# Designing a minibinder for a Colwellia helix-hairpin-helix protein

The target is a helix-hairpin-helix DNA-binding motif class 1 domain-containing protein from Colwellia.

Target sequence: MKFISLKALSRLLLASCLVFTSHFALAEAKIPYEESAKQQVINLNNSTLDQLVTLKGIGQKKAEAILAYREQVGAFKSVDDLIKVKGIGEKVLMANKSRLRI

Starting binder: NRRRFLIRQFRSLRQQSSPEEARRYLRIERILRGGGSRRTYRRVYRELQQMPPSSDIRFFRRRIDRYLGSQ

Structure prediction before any mutation:
């Protein structure tokens, strides 16, 4: 038990359930991964840098700019306000919109 | 705004960290809730220096250093 944190334990339990159901699909693929593509929703107003850099087209510099924007204005009022951050345009916004909430 | 921003950020970090890291983030949050003086930010900076450097930790160290240098 010495390497299992509370976070790892909860993910291990979820993974064990999915492993049982995915034994049938081992050779093909996991259950339709496109339908579960939204499993990592990120809150623009409470996210960490580590979370923000997982967004498509957003690296370290843009993630830091997002945090700086939150500091400056207090909070995003909508997901669309992301384009007000330096280096983030409509393409990047639309690519990530399904993963973002406020 | 600075103090509220930092408290929110460290709370988010605490909720995603190991128990050891979470205790330090909680201490940082308590320091920030106790005031917004230069002494407050020096104490927070000292706590951050004792943590392994991550992207978040480096960002907040730079941010606080800027706050301390602005006055």
């Amino acid at each position: 038990m010495k390497f299992i944190s509370l976070k790892a334990l909860s993910r291990l339990l979820l993974a064990s359930c999915l492993v049982f159901t995915s034994h049938f699909a081992l050779a093909e693929a996991k259950i339709p991964y496109e339908e579960s593509a939204k499993q990592q929703v990120i809150n623009l107003n409470n996210s960490t840098l580590d979370q923000l850099v997982t967004l498509k087209g957003i690296g370290q510099k843009k993630a830091e700019a997002i945090l700086a924007y939150r500091e400056q204005v207090g909070a995003f009022k909508s997901v669309d306000d992301l384009i007000k951050v330096k280096g983030i345009g409509e393409k990047v916004l639309m690519a990530n919109k399904s993963r973002l909430r406020i | 705004n600075r103090r509220r921003f930092l408290i929110r950020q460290f709370r988010s970090l605490r909720q995603q960290s190991s128990p050891e890291e979470a205790r330090r983030y909680l201490r940082i949050e308590r320091i920030l809730r106790g005031g917004g003086s230069r002494r407050t930010y020096r104490r927070v900076y000292r706590e951050l220096q004792q943590m392994p450097p991550s992207s978040d930790i480096r960002f907040f160290r730079r941010r606080i250093d800027r706050y301390l240098g602005s006055q």

All structures and effects described here are computational predictions, assessed at the binding interface rather than measured.

## Helix 4 and the target's helical face

Problem: What does the substitution F59H, in binder helix 4, do to the starting design?

Solution: Computed binding drops sharply. F59 rests against target L49, E64 and L67, whereas the histidine design cannot be placed reliably. A smaller, more polar ring probably suits the two leucines poorly. The starting design remains the incumbent, the best so far and the basis for the next design.

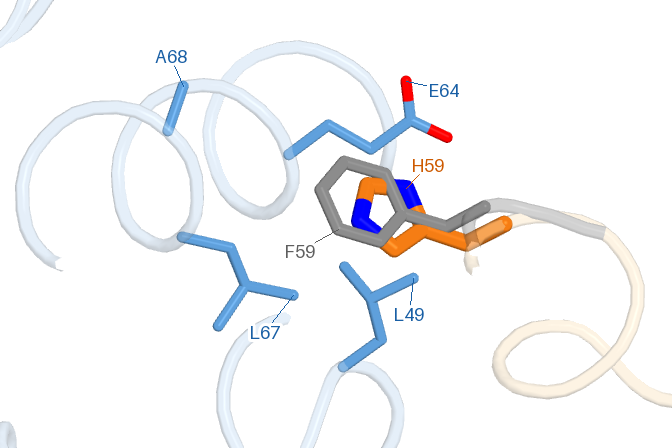
F59H near target L49, E64, L67 and A68, with the old side chain gray, the new one orange and target residues blue. Only one of the repeated predictions is pictured each time, with dashes for its possible hydrogen bonds; the text goes by what most predictions agree on, which may be fewer bonds.

Problem: How do S55D and R62K fare together in helix 4?

Solution: The design ranks far worse and is discarded. S55 touches target L49 and hydrogen-bonds to Q60, while binder R62 forms a salt bridge with target E64. The new pose is too uncertain to show which substitution matters.

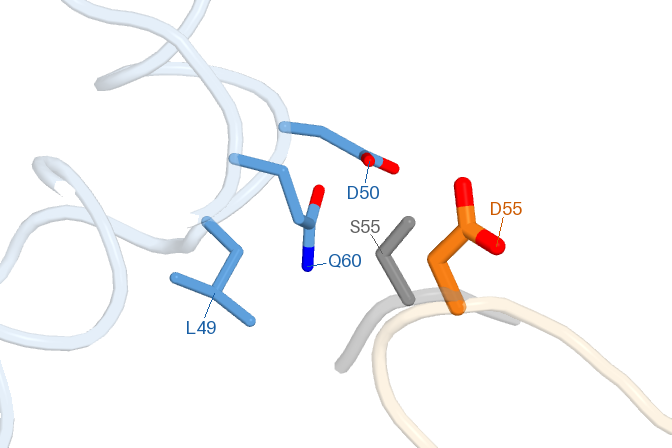
S55D laid onto the earlier pose, with target L49, D50 and Q60.

Problem: What happens with S55D alone?

Solution: It too scores far below the incumbent, again without a dependable pose. Aspartate is therefore enough to cause a large loss, plausibly because it puts negative charge beside the target's hydrophobic L49 and acidic D50.

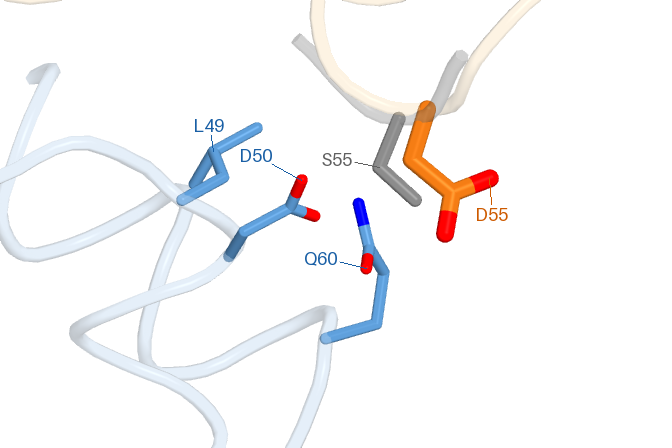
S55D alone on the earlier pose, beside target L49, D50 and Q60.

## Helix 1 and the target's loops

Problem: How does R8G in helix 1 compare?

Solution: It is predicted to bind far worse. R8 only grazes target N45, N46 and G74, and glycine makes no lasting contact. Losing so little hardly explains the result, though glycine may also destabilize the helix.

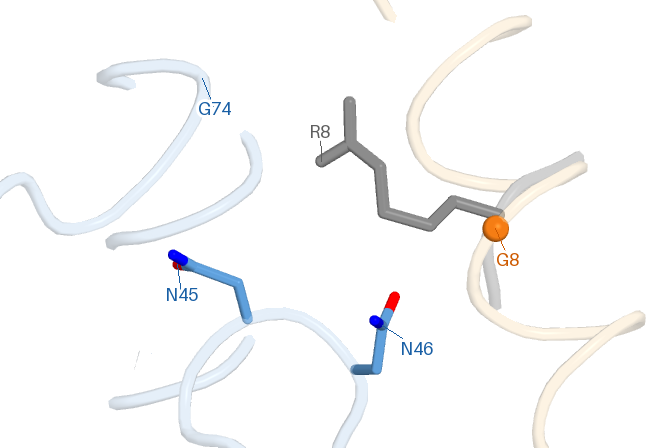
R8G beside target N45, N46 and G74.

Problem: What is the effect of L13Y, further along helix 1?

Solution: Computed binding goes down steeply. L13 sits against target T48, and with tyrosine the binder's placement becomes uncertain. The larger ring may not fit there. The starting design is still the incumbent.

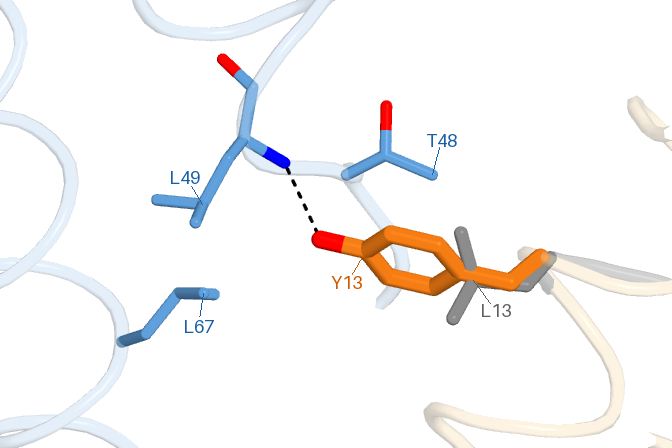
L13Y with target T48, L49 and L67.

## Helix 4 beside target D50 and E64

Problem: How does the helix 4 pair S55F and D56N rank?

Solution: It ranks better and becomes the incumbent. F55 gives up serine's hydrogen bond to target Q60 but lies across L49, V53, Q60 and E64. Binder D56 bonded to the backbone of target L49 and D50 while sitting near D50's like charge; neutral N56 hydrogen-bonds to D50 without that repulsion.

In helix 1, Q9 trades its bond to target R70 for contact with L67, and Q16 gains a bond to target T48. Broader packing and relief of repulsion are both plausible causes, but neither substitution can be credited alone.

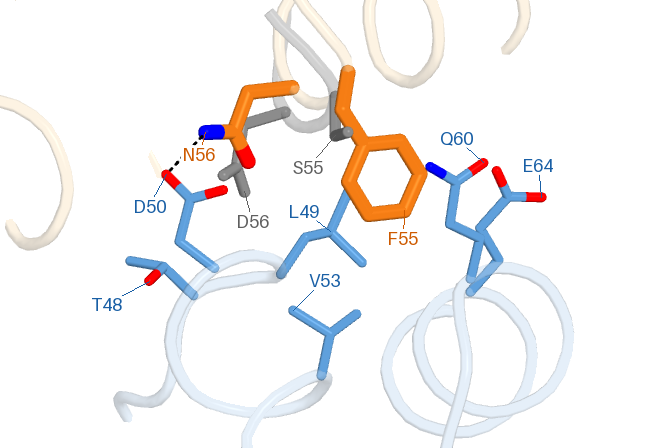
S55F and D56N with target T48, L49, D50, V53, Q60 and E64.

Problem: What does R62K do on this background?

Solution: The design scores level with the incumbent and is not kept. Here R62 only brushes target E64, so little seems to be lost when lysine makes no persistent contact.

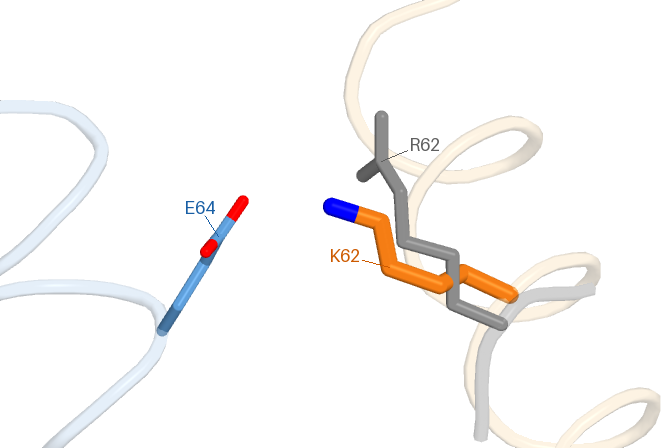
R62K near target E64.

## Polar and nonpolar contacts on both helices

Problem: How does Q9E in helix 1 change the prediction?

Solution: Computed binding goes up, and E9 is carried forward. Q9 hydrogen-bonded to the backbone of target S47 and touched L67. Glutamate keeps the L67 contact and replaces that bond with a salt bridge to target R70, the likely source of the gain. Binder R8 also picks up a bond to the backbone of target G74.

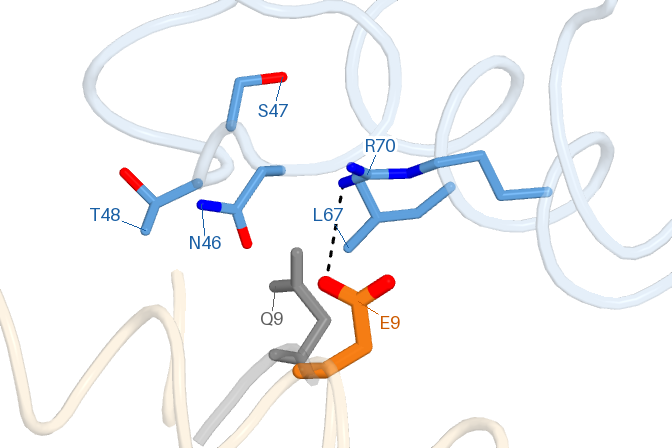
Q9E with target N46, S47, T48, L67 and R70.

Problem: What about Q16E, two turns along the same helix?

Solution: The ranking is essentially unchanged, so Q16 stays. Its hydrogen bonds to target T48 and Q51 fade to a glancing touch, while binder N56 gains a bond to the backbone of target L49. Unlike E9, this glutamate finds no positive partner.

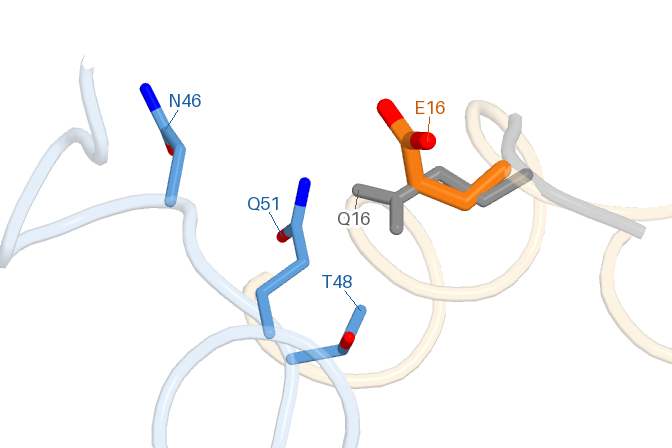
Q16E beside target N46, T48 and Q51.

Problem: Where does F59Y, in helix 4, place the design?

Solution: It scores about the same, and F59 is retained. Tyrosine covers the same target residues, L49, E64 and L67, and binder F60 now reaches target L67 too. Taken with F59H, this suggests that the six-membered ring matters and the hydroxyl adds little.

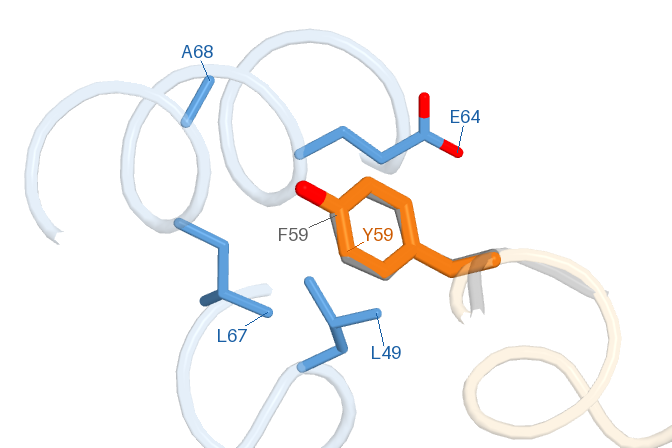
F59Y with target L49, E64, L67 and A68.

Problem: What follows from S12I in helix 1?

Solution: The design is superior by the score and takes over as incumbent. S12 hydrogen-bonded to target N46; isoleucine instead nestles against N46 and S47. Covering more of this loop appears to be worth more than the small polar contact, even though the loop's residues are polar.

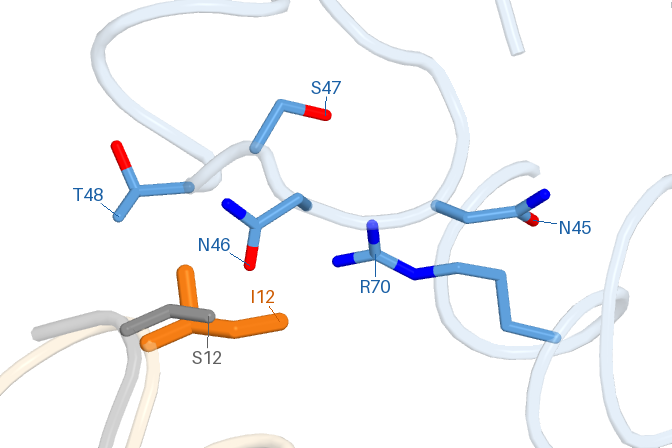
S12I with target N45, N46, S47, T48 and R70.

Problem: How does F5L, near the start of helix 1, fare?

Solution: It is predicted to bind worse and is dropped. F5 spans target L67, R70 and E71, whereas leucine meets E71 and G74. Binder E9 loses target L67 and binder I12 loses target S47. New contacts from binder E9, Q16 and F59, to target E71, N46 and A68 respectively, apparently do not compensate. The broad ring may help seat the whole helix.

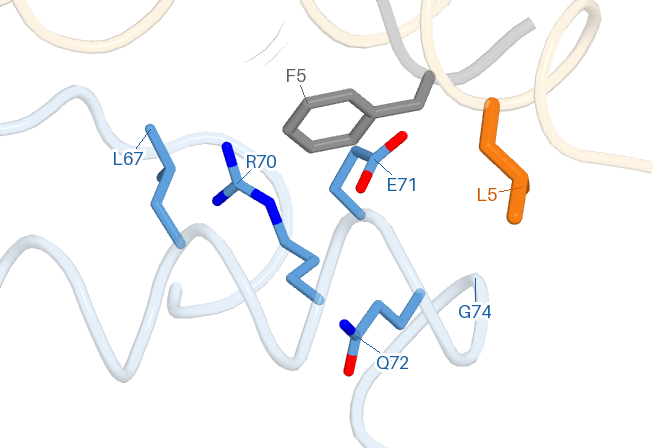
F5L with target L67, R70, E71, Q72 and G74.

## Side chains around target L49 and L67

Problem: What comes of combining R8K in helix 1 with F55L in helix 4?

Solution: Computed binding holds steady, and the incumbent stands. R8 bonds to the backbone of target N45 and G74, while lysine keeps only G74. L55 still covers target L49, V53 and Q60 but not E64, and binder F5 and E9 lose target L67. These contacts seem dispensable in this combination.

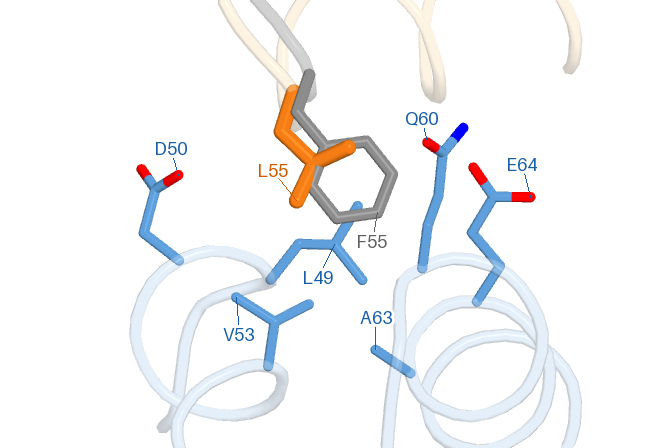
F55L with target L49, D50, V53, Q60, A63 and E64.

Problem: What does E9R do in helix 1?

Solution: The design is far inferior by the score, so E9 stays. Glutamate touches target L67 and pairs with R70; with arginine, no trustworthy pose emerges. Repulsion from target R70 would fit the order seen here: negative glutamate first, neutral glutamine next, positive arginine last.

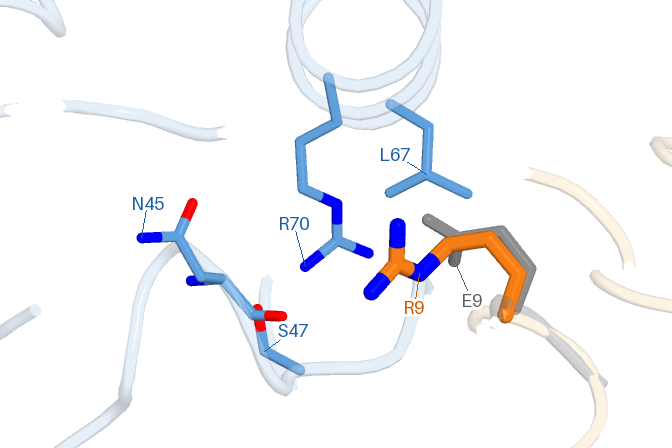
E9R laid onto the earlier pose, with target N45, S47, L67 and R70.

Problem: How does F55L rank by itself?

Solution: It ranks alongside the incumbent and is not adopted. Leucine keeps target L49 and Q60 but lets go of V53 and E64, and binder E9 slips off target L67. A hydrophobic side chain appears sufficient at position 55, aromatic or not.

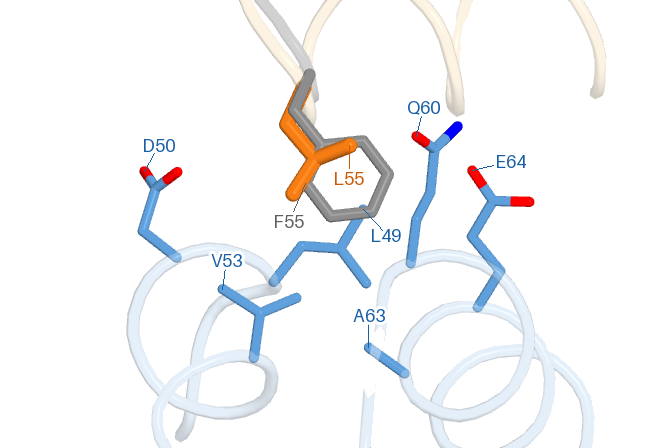
F55L alone, with target L49, D50, V53, Q60, A63 and E64.

Problem: What is the result of N56W in helix 4?

Solution: It scores far below the incumbent. N56 hydrogen-bonds to target D50 and the backbone of L49, while tryptophan merely leans on L49. Binder F5 also loses target L67, though binder R63 gains packing against target E71. Position 56 probably needs a compact hydrogen-bonding group, which both aspartate and asparagine supply.

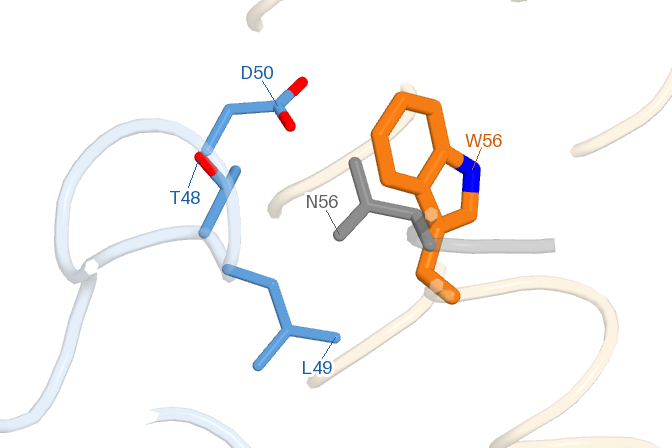
N56W beside target T48, L49 and D50.

Problem: How does N56W perform when joined by L13Q in helix 1?

Solution: This design is also predicted to bind far worse and is set aside. W56 again lacks asparagine's hydrogen bonds, and Q13 scarcely reaches target T48, where leucine packed. Since N56W alone causes a large drop, the effect of L13Q remains unresolved.

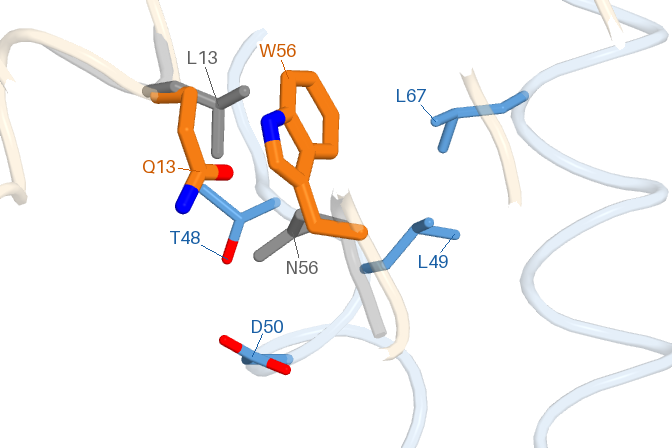
N56W and L13Q with target T48, L49, D50 and L67.

## What the predictions favor

The best design carries Q9E, S12I, S55F and D56N. It ranks far better than the start, and its interface is predicted with confidence.

Best design: NRRRFLIREFRILRQQSSPEEARRYLRIERILRGGGSRRTYRRVYRELQQMPPSFNIRFFRRRIDRYLGSQ

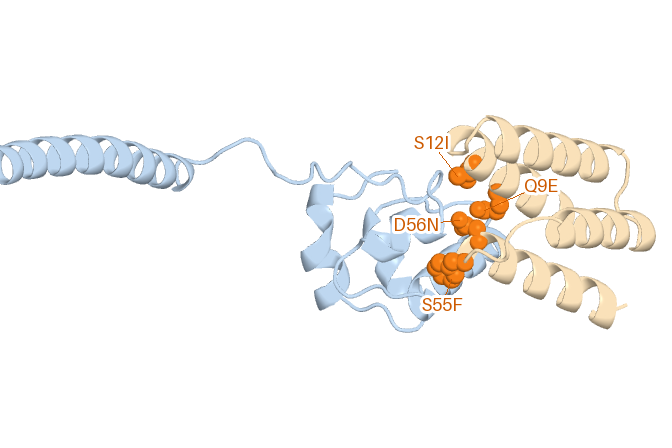
The final complex, with the target pale blue, the binder pale orange and side chains that differ from the start as orange spheres.

On binder helix 1, the predictions favor phenylalanine at 5 across target L67, R70 and E71, glutamate at 9 opposite target R70, and isoleucine at 12 against target N46 and S47. Leucine at 13 suits target T48. Arginine at 8 bonds to the target's loop backbone, and lysine is tolerated there alongside F55L.

On helix 4, they favor phenylalanine or leucine at 55 over target L49 and Q60, asparagine at 56 beside target D50, and phenylalanine or tyrosine at 59 over target L49 and L67. Binder R63 and Y67 make polar contacts with target E71 but were never varied. Binder Q16, by target Q51, and binder R62, by target E64, accept glutamate and lysine respectively.

The predictions argue against leucine at binder position 5, glycine at 8, arginine at 9, tyrosine at 13, aspartate at 55, tryptophan at 56 and histidine at 59. Overall, they favor a binder that covers the target's two leucines with hydrophobic side chains, offers negative charge to R70, and meets D50 with a small, neutral hydrogen-bonding partner.